# Tracing substitutions in a minibinder against a Salinicola DUF1090 protein

The target is a DUF1090 domain-containing protein from Salinicola.

Target sequence: MLADTHFFPRPTIFRCAVALILTLPMTSQAVASDIGCDAKRKHLEQQLAQANASGQSHHAAGLRRALSAVEEHCTTASLIDDSRQTLADLEDERKEQREALDEATQDDDREDIAKHQRKLKRLDAEIISEQHRLTALEALEE

Starting binder sequence: DEEEEDEDLFYYFEYEAEQNPELRAEIEAFIAENDDDDPEEIRRRLFRLLNRFQDLEALAALA

A model of the two together, with the target as the first chain:
């Protein structure tokens, strides 16, 4: 079962204990190069404290696993690579939905047309939000 | 295993959405748009959305 790895955070690939091989080019793992990861760690620690105070044991367990992954494998460079890959995936998904919309339009399938239009609107919003994430991460590399 | 994975996914997002109205709105919109998609694909996209949200919150705290 890959639930633990699959559930929470794939942004740093928490199985990256092994992926310390994949992060070997972390020539920038000096403290300054990890500013984005430090922000994530602090944010996760705050969420963990809230989850513990609220008795949310399942959420707290997921947050502890995410913290372990950040401490073992996260670099700002890896976050940037993940964001760029996510954008590429989103753009591919948008292309697929445009093609599906064209087909639904040729078939005059009103329900399918509406479905694909909604998915395209969501993908456009996700792409904008991911571009925002990438821009913020790239600003940390300066 | 599929049912267990869906339950864990909703549990995780429900807790986070309780804390953040913007995230709640995005999850509700995503679910409303989802009718024919593969459950595994739905799960992956929701985790992608959550991860982005958490990163943006963490990065905003750097100011």
């Amino acid at each position: 079962m890959l639930a633990d790895t699959h559930f929470f955070p794939r942004p740093t690939i928490f199985r990256c204990a092994v992926a310390l091989i994949l992060t070997l080019p972390m020539t920038s793992q000096a403290v300054a190069s990890d500013i984005g990861c430090d922000a994530k760690r602090k944010h996760l620690e705050q969420q963990l404290a809230q989850a513990n105070a609220s008795g949310q044991s399942h959420h707290a367990a997921g947050l502890r696993r995410a913290l372990s992954a950040v401490e073992e494998h996260c670099t700002t460079a890896s976050l940037i690579d993940d964001s760029r890959q996510t954008l590429a995936d989103l753009e591919d998904e948008r292309k697929e939905q445009r093609e599906a919309l064209d087909e639904a339009t040729q078939d005059d399938d009103r329900e399918d047309i509406a479905k694909h239009q909604r998915k395209l609107k969501r993908l456009d919003a996700e792409i904008i939000s991911e571009q925002h994430r990438l821009t913020a991460l790239e600003a940390l590399e300066e | 295993d599929e049912e267990e994975e869906d339950e864990d996914l909703f549990y995780y997002f429900e807790y986070e959405a309780e804390q953040n109205p913007e995230l709640r709105a995005e999850i509700e919109a995503f679910i409303a748009e989802n009718d024919d998609d593969d459950p595994e694909e739905i799960r992956r996209r929701l985790f992608r959305l959550l991860n982005r949200f958490q990163d943006l919150e963490a990065l905003a705290a750097l100011a």

The structures here are computed, so every effect on binding is a prediction, not a measurement.

## Round 1

Binder Phe10, on helix 1 with no lasting target contact, goes to Leu. Leu62, on helix 3 against target Ile35, Ala39 and Leu140, goes to Met.

The modelled interface improves, and this design becomes the baseline. Met62 keeps target Ala39 and Leu140, Leu10 stays free, and the binder shifts, its Tyr15 gaining a hydrogen bond to target Gln56. Flexible methionine may suit this nonpolar patch, but neither substitution is tested alone.

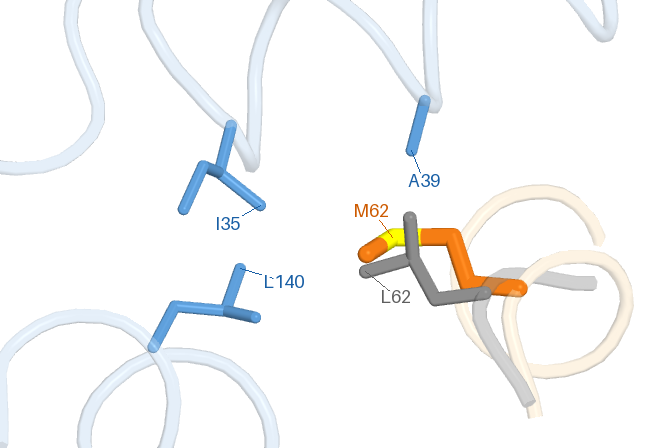
Leu62 to Met, with the old side chain gray, the new one orange, and target Ile35, Ala39 and Leu140 blue. Here and below, any dashes link polar atoms that lie close in one sampled model; some don't hold up in repeat predictions, and the text doesn't count them.

## Round 2

Helix 1 takes Glu4 to Gln and Asp8 to Glu. Both original residues form salt bridges with target Arg65, and Asp8 also touches target Ala61.

The pair is predicted to be tolerated, and the baseline stays. Gln4 loses contact and Glu8 keeps only Ala61, suggesting that these salt bridges contribute little.

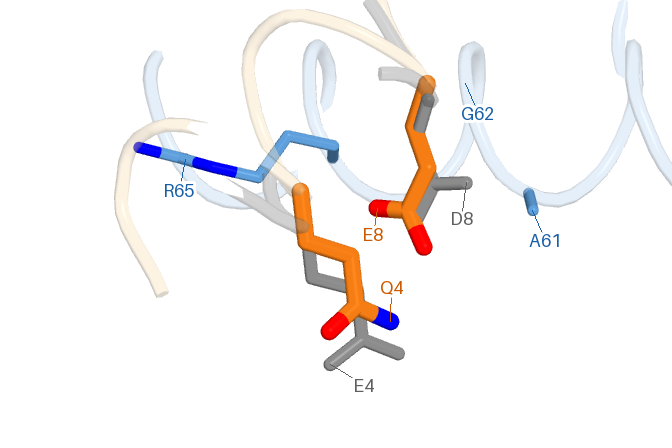
Glu4 to Gln and Asp8 to Glu, with target Ala61, Gly62 and Arg65.

## Round 3

The binder receives Asp6 to Glu in helix 1 and Gln54 to Val in helix 3. Asp6 has no stable partner, while Gln54 grazes target Lys40, His43 and Leu44.

The design ranks far worse and cannot be placed reliably on the target. Such sparse contacts do not explain this, though valine's branched side chain may strain the helix.

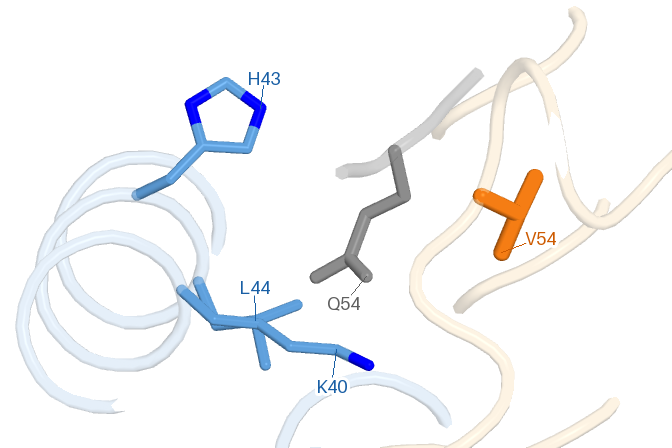
Gln54 to Val, overlaid on the earlier pose, with target Lys40, His43 and Leu44.

## Round 4

Helix 2 takes Phe30 to Leu and Glu33 to Asp. Phe30 rests against target Arg122; Glu33 forms a salt bridge with it and also contacts target Lys119.

The ranking is essentially unchanged, so the baseline stands. Leu30 only brushes Arg122, while Asp33 pairs with target Arg118 and Arg122. The added charge pairing may offset the reduced packing.

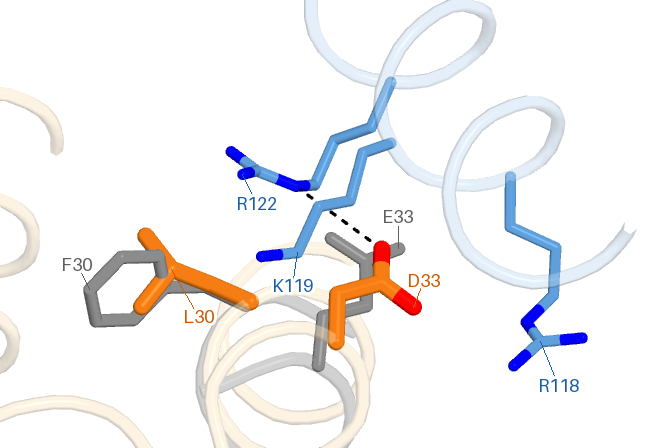
Phe30 to Leu and Glu33 to Asp, with target Arg118, Lys119 and Arg122.

## Round 5

Helix 3 takes Asn51 to Tyr and Leu56 to Phe. Asn51 makes no consistent contact, whereas Leu56 lies against target His132 and Arg133.

The predicted loss is large, with no dependable binding arrangement. Two bulky rings may crowd this surface, although either could be responsible.

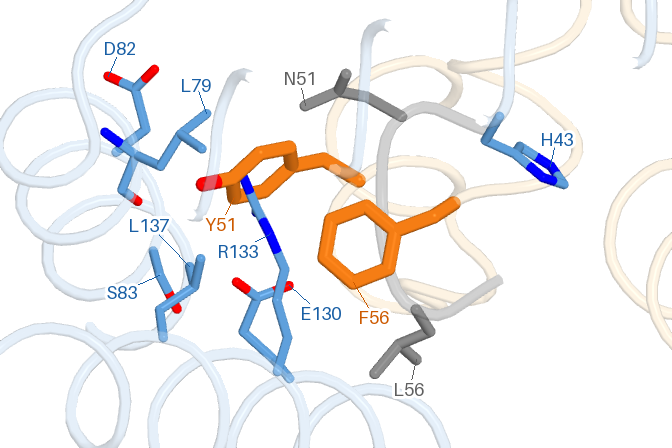
Asn51 to Tyr and Leu56 to Phe, overlaid on the earlier pose, near target Asp82, Glu130 and Arg133.

## Round 6

Binder Leu56, beside target His132 and Arg133, goes to Met. Ala58, touching target His43 from the same helix, goes to His.

The modelled interface deteriorates. Met56 adds target Ala136 and His58 hydrogen-bonds to the backbone of target Ala39, but the binder moves and helix 1 exchanges some contacts for others. Accommodating the larger histidine may cost more than the new contacts return.

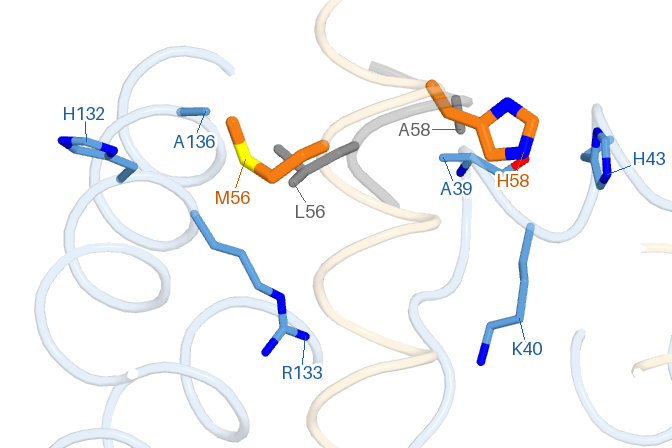
Leu56 to Met and Ala58 to His, with the old binder overlaid, near target Ala39, His43, His132 and Arg133.

## Round 7

Binder Leu9, touching target Ala66 from helix 1, goes to Phe. Arg52, which forms salt bridges from helix 3 to target Glu126 and Glu130, goes to Ser.

This is predicted to be very damaging, and no trustworthy pose emerges. Serine has neither the reach nor the charge to engage those glutamates, a likely cause, though Phe9 may contribute.

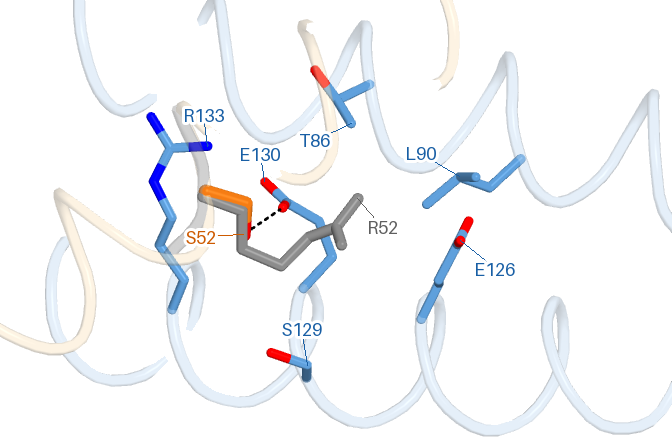
Arg52 to Ser, with target Glu126, Ser129, Glu130 and Arg133.

## Round 8

Helix 1 takes Glu7 to Arg and Asp8 to Glu. Glu7 has no regular partner; Asp8 touches target Ala61 and pairs with target Arg65.

The design ranks about level with the baseline, which is kept. Arg7 stays free and Glu8 loses the salt bridge, which again appears dispensable.

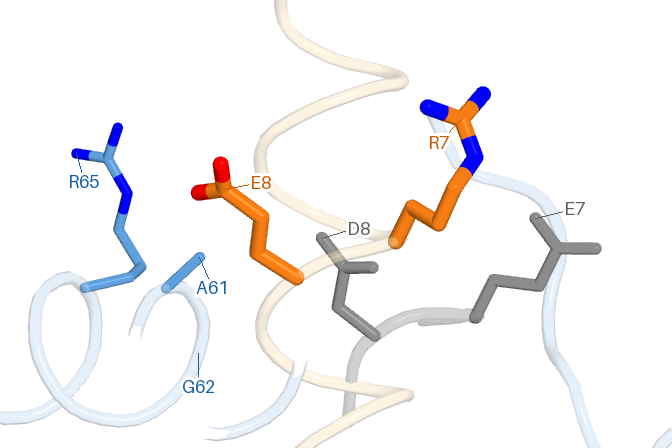
Glu7 to Arg and Asp8 to Glu, with target Ala61, Gly62 and Arg65.

## Round 9

Helix 3 takes Arg52 to Ser and Asp55 to Gln. Arg52 pairs with target Glu126 and Glu130, and Asp55 with target Lys40 and Arg133.

A large predicted loss follows, leaving the binder's placement uncertain. Both Ser52 designs fare badly, which points to the arginine's importance without isolating it.

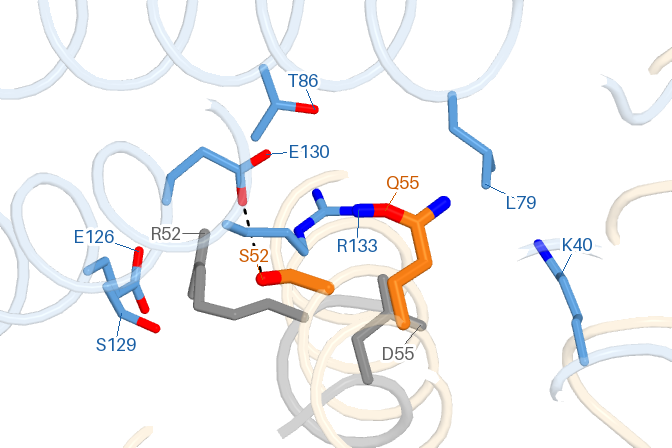
Arg52 to Ser and Asp55 to Gln, with target Lys40, Glu126, Glu130 and Arg133.

## Round 10

Binder Tyr11, against target His58 from helix 1, goes to Thr. Leu59, against target Leu137 from helix 3, goes to Ser.

The variant ranks far worse, with no convincing pose. Small polar side chains probably cannot cover the surfaces that the ring and the leucine bury.

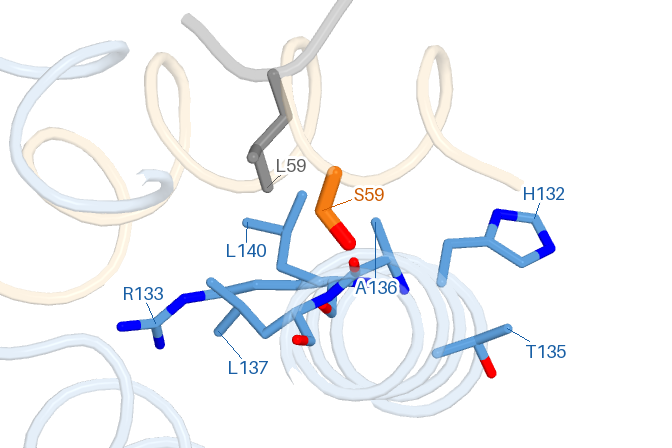
Leu59 to Ser, overlaid on the earlier pose, with target Ala136, Leu137 and Leu140.

## Round 11

Binder Glu5, touching target Arg65, goes to Pro. Arg44, salt-bridged from helix 3 to target Glu93, goes to Asn.

The pair is predicted to be damaging. Neither new residue holds a contact, and the binder shifts. The lost charge pair could be responsible, as could proline disturbing helix 1.

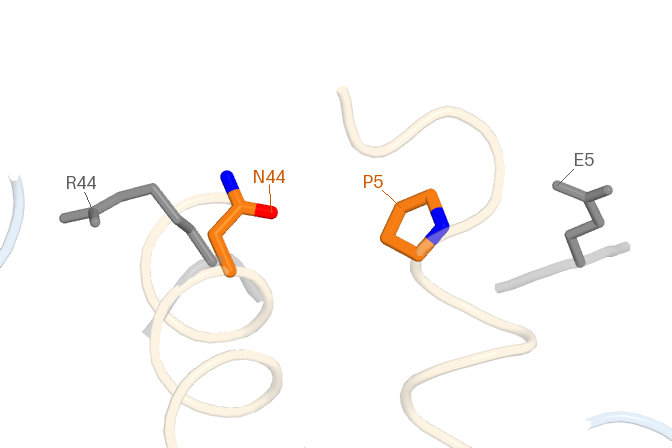
Glu5 to Pro and Arg44 to Asn, with the old binder overlaid and no target residue near enough to draw.

## Round 12

Helix 1 takes Tyr15 to Phe and Glu16 to Gln. Tyr15 touches target His59 and hydrogen-bonds to target Gln56; Glu16 hydrogen-bonds to target Gln47.

The result is a predicted gain and a new baseline. Phe15 settles against target Gln47, His59 and Leu63, Gln16 keeps the hydrogen bond, and binder Tyr11, Tyr12 and Gln19 add contacts. Shedding the hydroxyl, the charge or both may let the helix seat more closely.

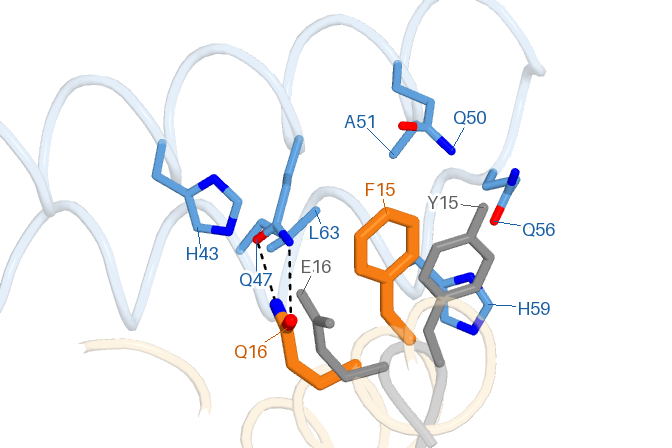
Tyr15 to Phe and Glu16 to Gln, with target Gln47, Gln56, His59 and Leu63.

## Round 13

Binder Asp8, paired with target Arg65, goes to Glu. Glu26, skimming target Arg122 from helix 2, goes to Phe.

The modelled interface deteriorates sharply, and no reliable pose remains. Glu8 is tolerated on the previous baseline, so suspicion falls on Phe26, perhaps too bulky and nonpolar for these charged surroundings.

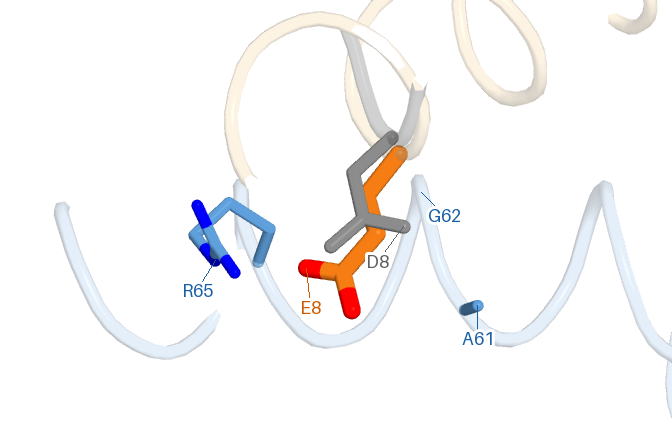
Asp8 to Glu, overlaid on the earlier pose, with target Ala61, Gly62 and Arg65.

## Round 14

Binder Gln16, hydrogen-bonded to target Gln47, goes to Gly. Met62, against target Ile35 and Ala39, goes to Arg.

This design ranks far worse. Gly16 loses the bond and Arg62 retains only Ile35. Glycine tends to loosen helices and a charge fits poorly on a nonpolar patch, so both may contribute.

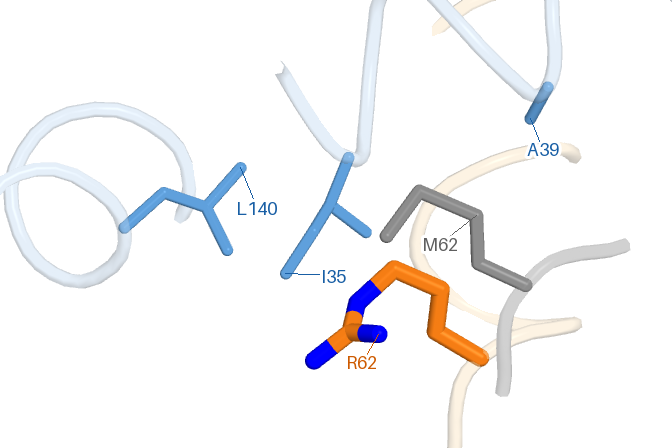
Met62 to Arg, with target Ile35, Ala39 and Leu140.

## Round 15

Helix 3 takes Leu49 to Ile and Asn51 to Arg. The original residues lightly touch target Glu126 and Arg133, respectively.

The substitutions are predicted to be tolerated but are not carried forward. Ile49 remains peripheral. Arg51 pairs with target Asp82 yet sits near Arg133, so attraction and repulsion may cancel.

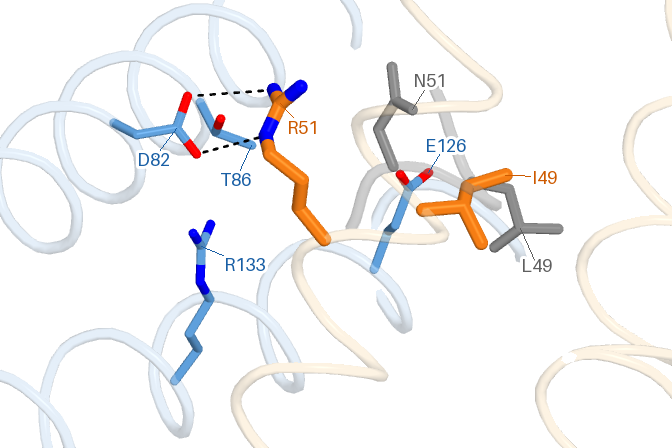
Leu49 to Ile and Asn51 to Arg, with target Asp82, Glu126 and Arg133.

## Round 16

Helix 1 takes Asp8 to Thr and Glu14 to Ile. Asp8 pairs with target Arg65, and Glu14 hydrogen-bonds to target His59.

The outcome is a predicted loss. Thr8 meets target Ala61 and Gly62, while Ile14 scarcely reaches His59. The missing hydrogen bond may matter, as may two side chains that branch close to a helical backbone.

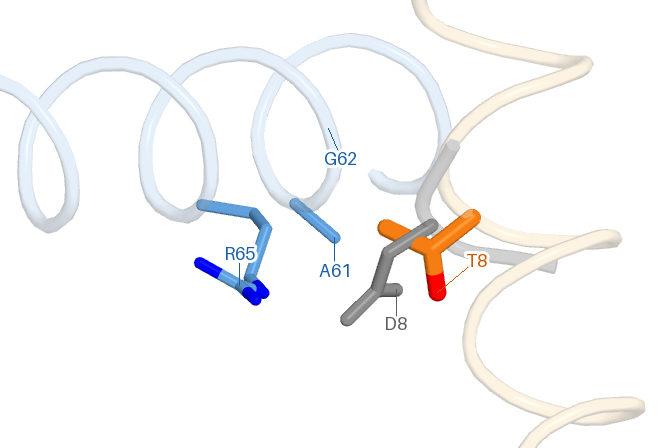
Asp8 to Thr, with target Ala61, Gly62 and Arg65.

## Round 17

Binder Asp8, paired with target Arg65, goes to His. Leu56, resting on target Arg133, goes to Gln.

The pair is predicted to be severely damaging. His8 touches target Ala61 and Arg65, but Gln56 disengages, and binder Arg52 loses its salt bridges as the pose moves. Leu56 may help hold helix 3 in position, though its effect is not isolated.

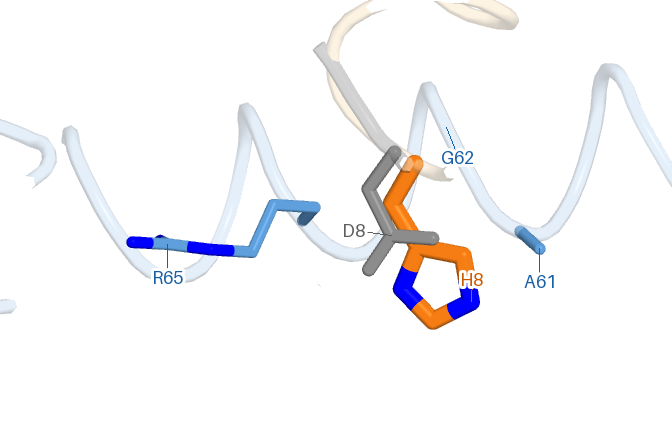
Asp8 to His, with the old binder overlaid, near target Ala61, Gly62 and Arg65.

## Round 18

Binder Glu14, hydrogen-bonded to target His59, goes to His. Asp35, a loop residue paired with target Lys119, goes to Ser.

The variant ranks worse. His14 keeps the bond, and binder Asp37 takes over Lys119 as Ser35 lets go. The cost may lie elsewhere, such as the lost hydrogen bond from binder Gln19 to target Gln50.

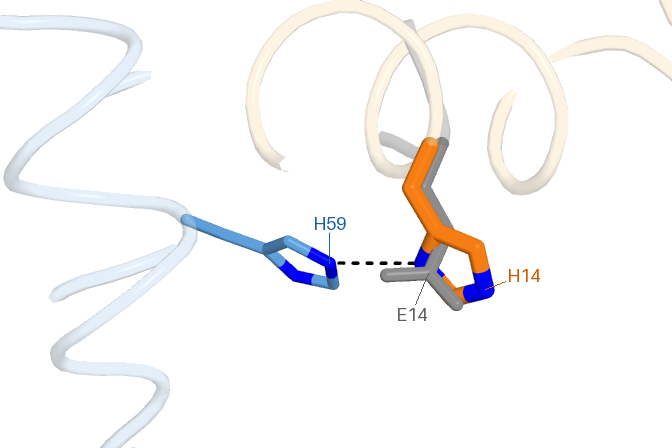
Glu14 to His, with target His59.

## Round 19

Binder Ala17, on helix 1 without a persistent contact, goes to Val. Leu49, just reaching target Glu126, goes to Ile.

The pair is predicted to be advantageous and becomes the baseline. Neither residue gains a partner, and binder Asp8 trades its salt bridge for contact with target Ala61. The contacts do not explain the gain; altered packing within the binder is one possibility.

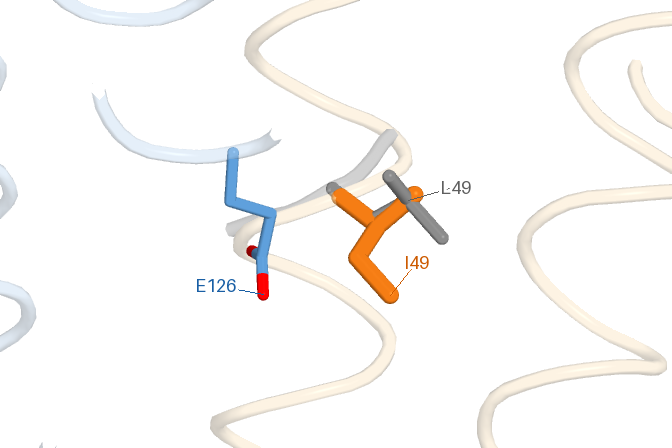
Leu49 to Ile, with the old binder overlaid, beside target Glu126.

## What the predictions favor

The best design comes from round 19 and ranks far better than the start, with a confidently modelled interface. It carries Phe10 to Leu, Tyr15 to Phe, Glu16 to Gln, Ala17 to Val, Leu49 to Ile and Leu62 to Met.

Final binder sequence: DEEEEDEDLLYYFEFQVEQNPELRAEIEAFIAENDDDDPEEIRRRLFRILNRFQDLEALAAMA

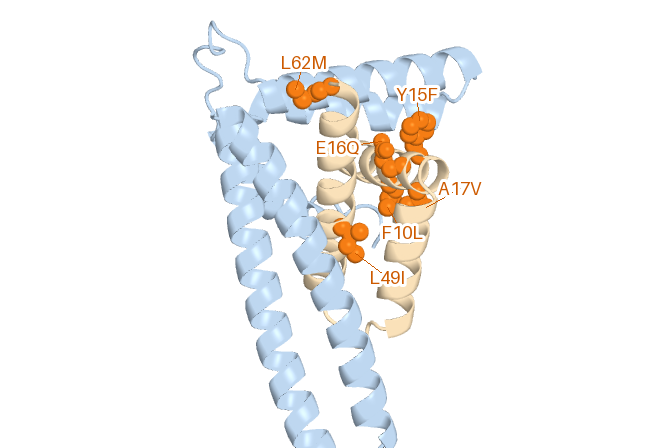
The final complex, with the target pale blue, the binder pale orange and substituted side chains as orange spheres.

On binder helix 3, the predictions favor complementary charges: Arg44, Arg45 and Arg48 facing target Glu93, Arg52 facing target Glu126 and Glu130, and Asp55 facing target Lys40 and Arg133. Further along, they favor nonpolar side chains: Leu56, a small Ala58, and Leu59 and Met62 covering target Ile35, Ala39, Leu137 and Leu140.

On binder helix 1, they favor aromatic Tyr11, Tyr12 and Phe15 around target His58, His59 and Leu63, supported by hydrogen bonds from binder Glu14, Gln16 and Gln19. Salt bridges to target Arg65 appear optional.

Because substitutions come in pairs, individual blame remains an inference. Still, the predictions argue against removing the binder's charges at 44, 52 and 55, shrinking 11 or 16, enlarging 58, placing rings at 26 or 56, or putting polar or charged side chains at 56, 59 and 62.